# Tuning a minibinder against a sugar N-acetyltransferase, swap by swap

The target was dTDP-3-amino-3,6-dideoxy-alpha-D-galactopyranose 3-N-acetyltransferase from Aneurinibacillus thermoaerophilus.

Target sequence: MSSSSETCFVHPNAIVETKKIGNNTRIWAFVHILPQAMIGDNCNICDHCFIENDVFIGNNVTVKSGIYIWDGVYIEDNVFLGPNVVFTNDVFPRSKVYPESFGRTIVKKGASIGANSVIVAGNIIGEYAMVGAGSVVTRDIPDYALAYGNPARIKGYVCQCTSKLKFIDNQAVCQCGKRYKYADGIVSQLII

Starting binder sequence: GEIRILDENDPEYQKIRAQDEEEDIFALFRGIDDEEEVKEFFNLMFGDNEEYSELKKALLSRFN

Co-folded model of the target and the binder:
């Protein structure tokens, strides 16, 4: 159990330039965070990560080792990024040719991205979606989707609790009690 | 917030590091009560990699 201190913790071999870091966030060794990055409360930023300026990381986010988070990436609350996940920042890169803008990548709340996956710039990873290890995401992943492969394909849907959903007449009831509906490729949680 | 240095000289260093490692991974599976489902999603998230074999063993020990 972490301390109840209103302090963030930084390993001495990290270079943390931003002042916008929330309470109880841990920054581990060989992390470099640029001055304008915003990082919320209770995050864990593991060894060898790099975080650029136009980056937002919400609360309770886990960033495992070896992840470079470039300008334009927005990570919402409760996201898990597995080791060595790659965010790209240019769809058709050419050396010394800089695009006028970079696509914005959004990883929505509760999503989990498996180890060694590639997220192509400009895609949105939906709420509570799960991307399997070693995947290459080239299109948006819908909320609650389970997707994997290269290119990643939707293989099913998962509950917020991570159990697989089975839809009968466009509805699913998870063992945990949560309920979902499916309509036109969209899964949404039913709040009764 | 205020920045505090966390290194090997902090008496809580190893405890905090171990707790973060455990919480980072186990939280992903906390709501799954089925051992085979845990195995399936662990392999989905981390692949078939001997690097994570001890972590996998620790995660599955709750079903013993």
């Amino acid at each position: 159990m972490s301390s109840s201190s209103e302090t963030c913790f930084v390993h001495p071999n990290a270079i943390v330039e931003t002042k916008k870091i929330g309470n109880n966030t841990r920054i581990w060794a060989f992390v470099h965070i640029l001055p304008q990055a915003m990082i919320g409360d209770n995050c864990n930023i593991c060894d060898h990560c790099f975080i650029e300026n136009d980056v937002f990381i919400g609360n309770n986010v886990t960033v495992k080792s070896g992840i470079y988070i470039w300008d334009g990436v927005y990570i919402e609350d409760n996201v898990f990024l597995g080791p060595n996940v790659v965010f790209t920042n240019d769809v058709f890169p050419r050396s010394k040719v800089y695009p006028e803008s970079f696509g914005r990548t959004i990883v929505k709340k509760g999503a989990s991205i498996g180890a060694n996956s590639v997220i192509v710039a400009g895609n949105i990873i939906g709420e509570y979606a799960m991307v399997g290890a070693g995947s290459v995401v080239t299109r948006d992943i819908p909320d609650y989707a389970l997707a994997y492969g290269n290119p990643a394909r939707i293989k099913g849907y998962v509950c917020q609790c991570t159990s697989k959903l089975k839809f009968i007449d466009n509805q699913a009831v998870c063992q945990c009690g949560k309920r979902y509906k499916y309509a036109d490729g969209i899964v949404s949680q039913l709040i009764i | 917030g205020e920045i505090r240095i966390l290194d090997e000289n902090d008496p809580e260093y190893q405890k905090i590091r171990a707790q973060d490692e455990e919480e980072d991974i186990f939280a992903l599976f906390r709501g799954i009560d089925d051992e085979e489902e845990v195995k399936e999603f662990f392999n989905l998230m981390f692949g078939d990699n001997e690097e994570y074999s001890e972590l996998k063993k620790a995660l599955l020990s709750r079903f013993n």

All structures and binding effects here are computed predictions, not measurements, and may be mistaken.

## Trial 1: E37N

E37, in the binder's second helix, lay against target S163 and hydrogen-bonded to it and to the backbone of K164. With asparagine in its place, predicted affinity fell slightly, and the starting design remained the running best.

N37 could not be placed reliably, so its contacts are unknown. Asparagine is shorter than glutamate and may have struggled to reach the same target loop.

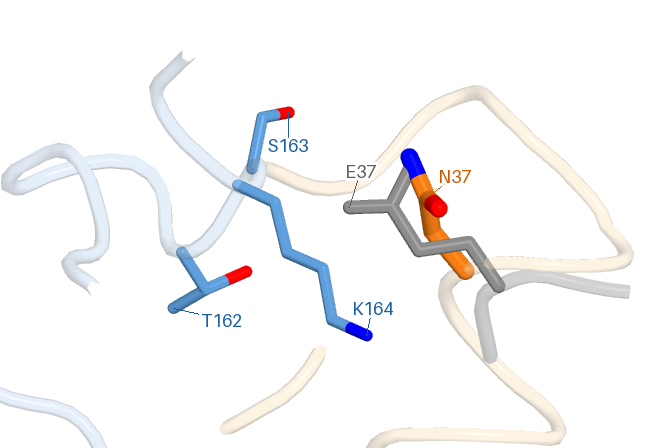
E37N beside target T162, S163 and K164, with the old side chain in gray, the new one in orange and target residues in blue. In every panel, a dashed line is a polar contact in that particular model; some don't hold up in repeat predictions, and the text doesn't count them.

## Trial 2: Q19K

Q19 sat in the binder's first helix, with no lasting contact with the target. The lysine version was predicted to bind about as well and was not kept.

K19 found no steady partner either. A few contacts shifted elsewhere, but the added positive charge apparently had little to act on.

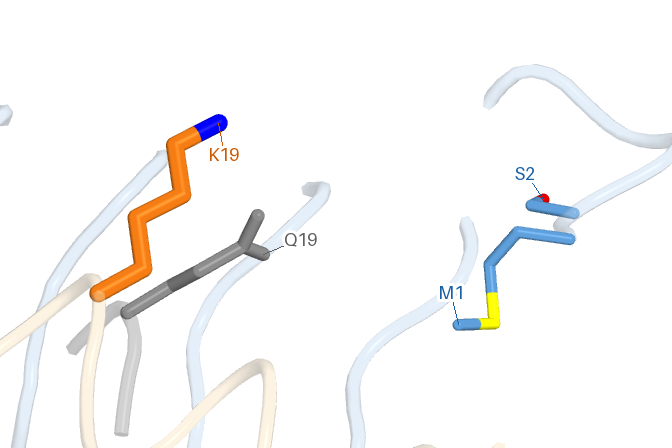
Q19K, shown with target M1 and S2.

## Trial 3: M45F

In the binder's second helix, M45 nestled among target F80, S112, I113, G114 and M130, while its backbone hydrogen-bonded to that of A115. Phenylalanine lowered predicted affinity, so methionine stayed.

The position of F45 was too uncertain to interpret. One plausible explanation is that flexible methionine can follow the contours of this surface in a way that a rigid ring cannot.

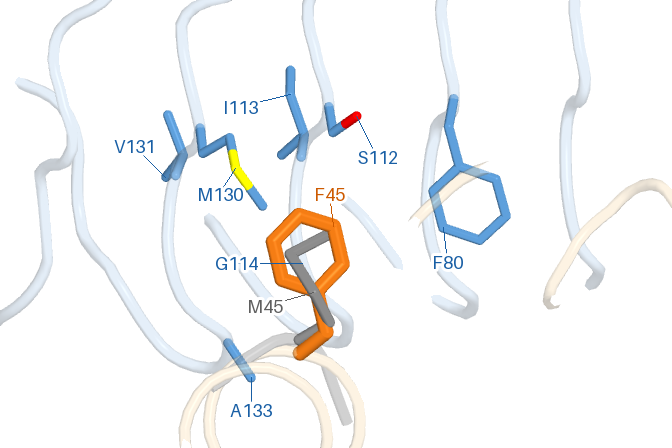
M45F among target F80, S112, I113, G114 and M130.

## Trial 4: F41M

One helical turn earlier, binder F41 rested against target M130, V158 and K164. Changing it to methionine raised predicted affinity sharply, and this design became the running best.

M41 still touched M130 and K164, though no longer V158. Elsewhere, binder E8 gained a hydrogen bond to target H11, the backbone of binder G31 gained one to target Q175, and binder I32 met target S163. A slimmer, more pliable hydrophobic side chain may have let the surrounding binder settle more comfortably against the target.

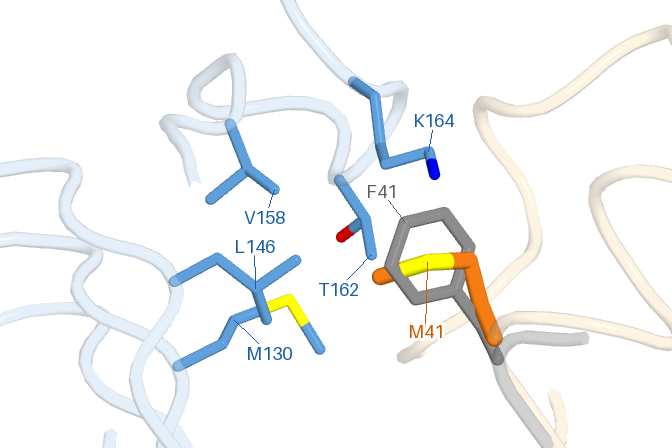
F41M with target M130, L146, V158, T162 and K164.

## Trial 5: L59F

L59 belonged to the binder's third helix and had no stable contact with the target. The phenylalanine variant was predicted to bind worse and was dropped.

F59 did not engage the target either, so direct contacts don't explain the result. The larger ring may have disturbed the binder's own packing. Distant interactions did disappear, including a salt bridge that the running best made between binder R17 and target D47.

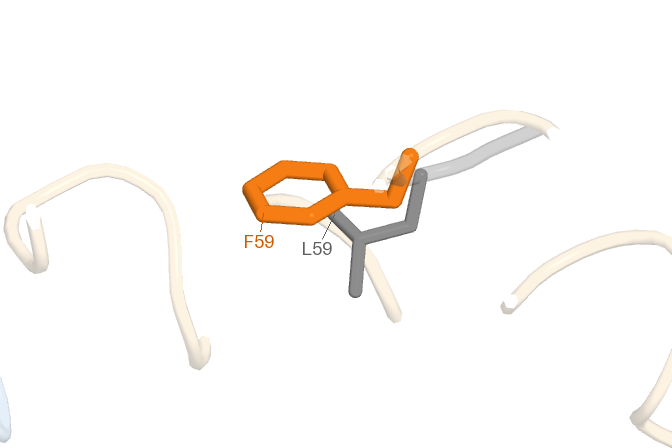
L59F, with no target residue near enough to be drawn.

## Trial 6: D24R

From the binder's first helix, D24 touched and hydrogen-bonded to target N44 and T62 and formed a salt bridge with K64. Reversing its charge with arginine left predicted affinity essentially unchanged. The running best kept D24.

R24 gave up the salt bridge and came close to the like-charged target R26. However, it still hydrogen-bonded to T62, added bonds to N42 and the backbone of V61, and lay along C43, N44 and T62. The gains and losses probably cancelled out on this polar patch.

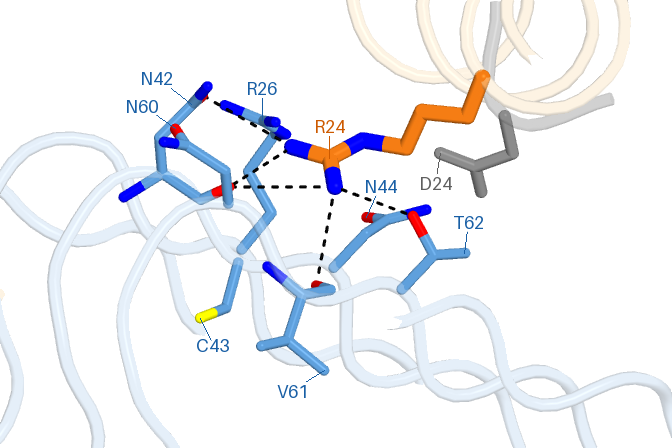
D24R with target R26, N42, C43, N44, V61 and T62.

## Trial 7: D7Y/L28W

Binder D7, in the loop after the strand, touched target P12. Binder L28, in the first helix, leaned on target F80 and hydrogen-bonded through its backbone to T162. With tyrosine and tryptophan in these places, predicted affinity fell steeply, and neither swap was carried forward.

Y7 still touched P12, while W28 kept the leucine's contacts and added target S112 and M130. Meanwhile, binder D24 lost its close fit against target N44 and T62, and binder E8 lost its bond to target H11. Extra bulk may have shifted the binder, though neither swap can be blamed individually.

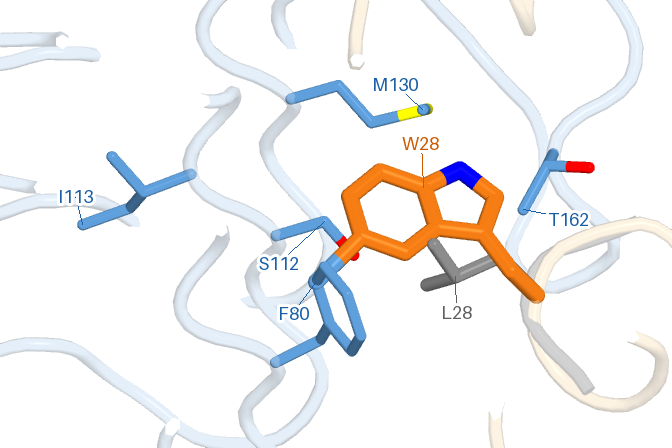
L28W with target F80, S112, I113, M130 and T162.

## Trial 8: Y13D

Y13, in the binder's first helix, lay against target H11 and W28. Aspartate made no real difference to predicted affinity, and the tyrosine was retained.

D13 only grazed W28, while binder L6 picked up contacts with target V10 and H11. Either the tyrosine ring contributed little, or nearby adjustments made up for its absence.

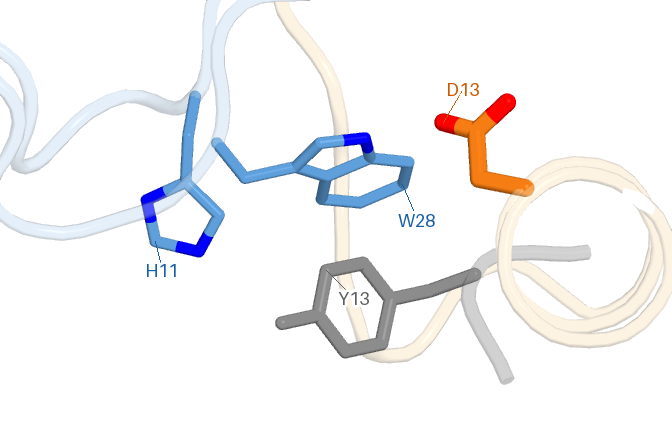
Y13D beside target H11 and W28.

## Trial 9: I5L/E8D

I5, on the binder's strand, touched target P12, and E8, in the following loop, hydrogen-bonded to target H11. A design with leucine and aspartate at these positions was predicted to bind about as well as the running best, which stayed as it was.

L5 just brushed target V10, and D8 had only faint contact with H11 and N13. Binder L6 gained contacts with target V10, H11 and W28, which may have offset the looser fit of its neighbours.

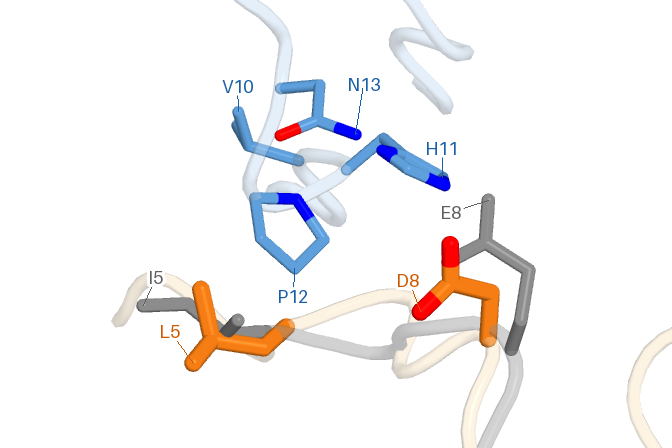
I5L/E8D with target V10, H11, P12 and N13.

## Trial 10: G1Y/M41E

G1, at the binder's N-terminus, skimmed target E6 and N23, while binder M41 rested on target M130 and K164. Swapping them for tyrosine and glutamate gave a design predicted to bind far worse. Both swaps were discarded.

Y1 lay against target S5, C8 and K19 and hydrogen-bonded to the backbone of T18. E41 left M130 and K164 and bonded to target T162 instead. Putting a charge where methionine had covered a hydrophobic surface is a likely cost, but the paired change cannot separate that from any effect of the tyrosine.

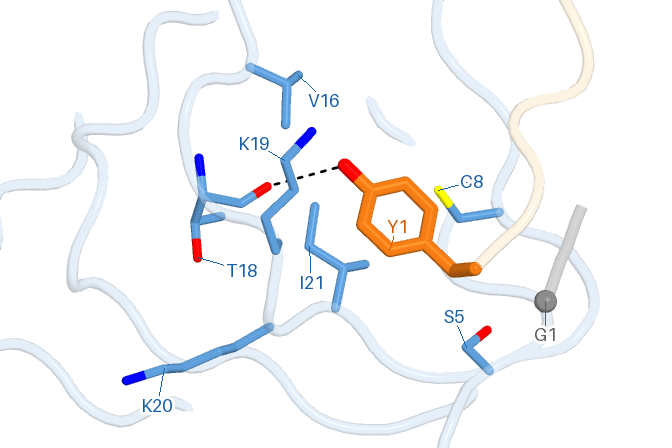
G1Y with target S5, C8, T18 and K19 among the surrounding residues.

## Trial 11: G1S

This trial changed only binder G1, with its glancing contacts to target E6 and N23, to serine. Predicted affinity rose slightly, and G1S joined F41M in the running best.

S1 sat against target T7 and C8, and hydrogen-bonded to N23 and to the backbones of I21 and N23. A small polar residue seems able to secure the end of the chain against this target loop without demanding much room.

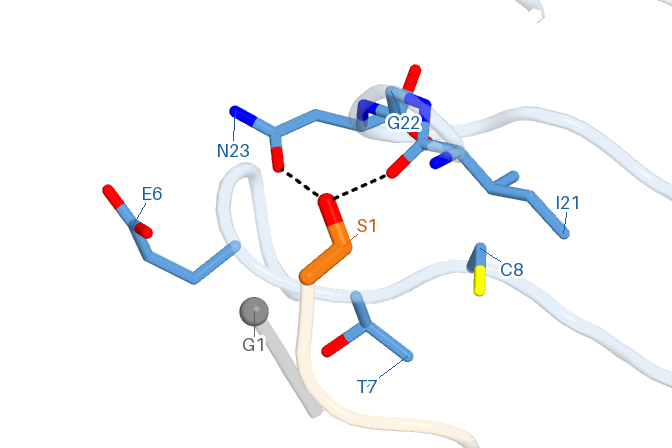
G1S with target E6, T7, C8, I21, G22 and N23.

## Trial 12: E37D

Binder E37 still reached from the second helix to target S163 and the backbone of K164. Aspartate, which has the same charge but one less methylene group, caused a large drop in predicted affinity. Glutamate stayed.

D37 made no persistent contact with the target. Since asparagine is similarly short and also did worse, reach appears to matter here, and charge alone is not enough. The contacts don't explain why aspartate cost so much more, and the two swaps were made in different versions of the binder.

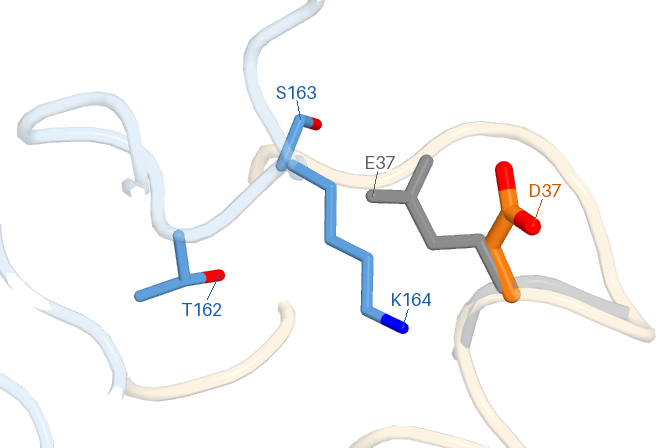
E37D beside target T162, S163 and K164.

## Trial 13: L6I/N49M

L6, just past the binder's strand, touched target F9 and W28 and shared a backbone hydrogen bond with V10. Binder N49, in the loop between the second and third helices, had no regular partner on the target. With isoleucine and methionine, the design was predicted to bind better, and both swaps entered the running best.

I6 kept the same contacts, M49 lightly brushed target A115, and binder E8 settled against target H11. Beta-branched isoleucine may suit the extended backbone next to the strand, or methionine may add some hydrophobic contact. Neither was tried alone, so the credit belongs to the pair.

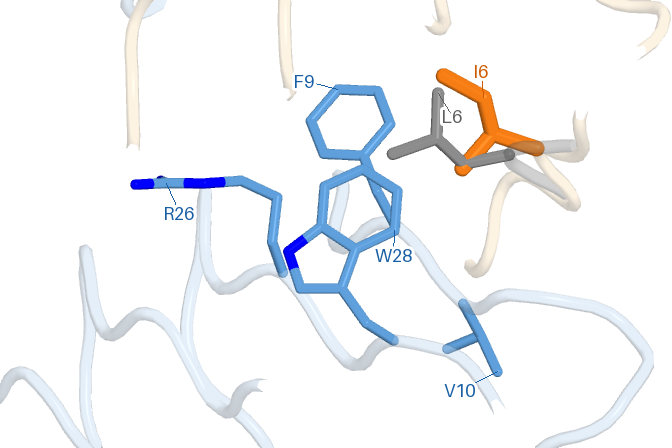
L6I with target F9, V10, R26 and W28.

## Trial 14: R17M

R17, in the binder's first helix, lay against target W28 and formed a salt bridge with D47. Predicted affinity fell when it became methionine, so the arginine was kept.

M17 preserved the contact with W28 but had no charge to offer D47. Arginine probably suits this spot because it can both cover the aromatic ring and pair with the nearby acid.

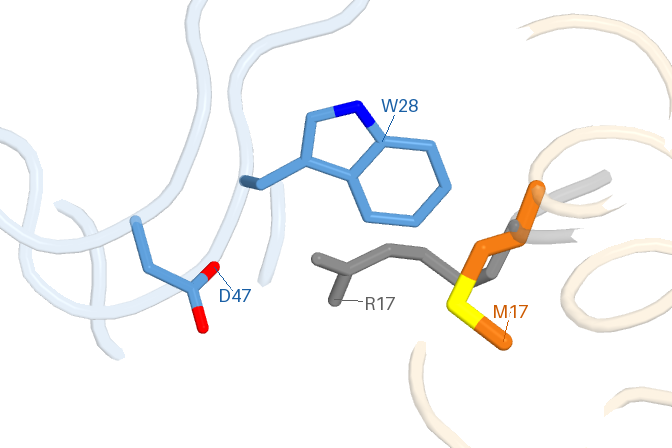
R17M beside target W28 and D47.

## The final design

The best design overall carried G1S/L6I/F41M/N49M. It was predicted to bind far better than the starting design, and its interface was modelled with confidence.

Final binder sequence: SEIRIIDENDPEYQKIRAQDEEEDIFALFRGIDDEEEVKEMFNLMFGDMEEYSELKKALLSRFN

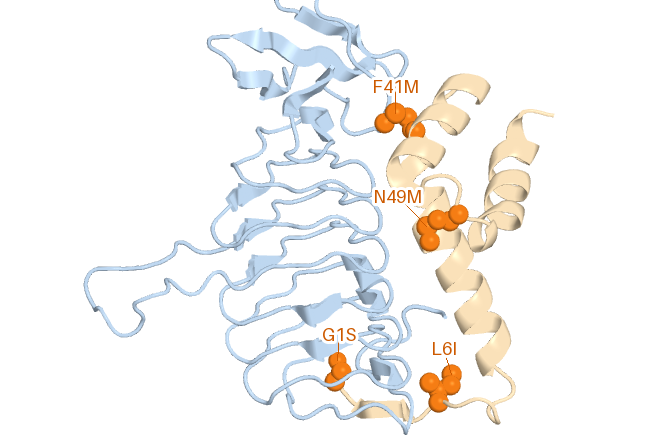
The whole final complex, with the target in pale blue, the binder in pale orange and the side chains changed by G1S/L6I/F41M/N49M as orange spheres.

## What this target wants from a binder

The predictions favor an N-terminal segment whose backbone pairs with the target's along E6, C8 and V10. Serine at binder position 1 helped slightly. Isoleucine at position 6, against target F9 and W28, was favored in combination with methionine at 49.

Along the first helix, they favor a long, positive side chain at binder position 17, bridging target W28 and D47. Binder D20 paired with target R26, and binder I25 and L28 covered target F80, though none of these was tested alone. Positions 13, 19 and 24 tolerated the swaps tried, as did 5 and 8 together in the N-terminal segment.

In the second helix, the predictions favor flexible hydrophobic side chains around target M130: methionine beat phenylalanine at both 41 and 45. Position 37 did best with glutamate, long enough to hydrogen-bond to target S163 and the backbone of K164.

The changes to avoid, by these predictions, are shortening residue 37, removing the charge at 17, and placing phenylalanine at 41, 45 or even 59, away from the interface. D7Y/L28W and G1Y/M41E were also strongly disfavored, even though a bulky new side chain in each touched more of the target.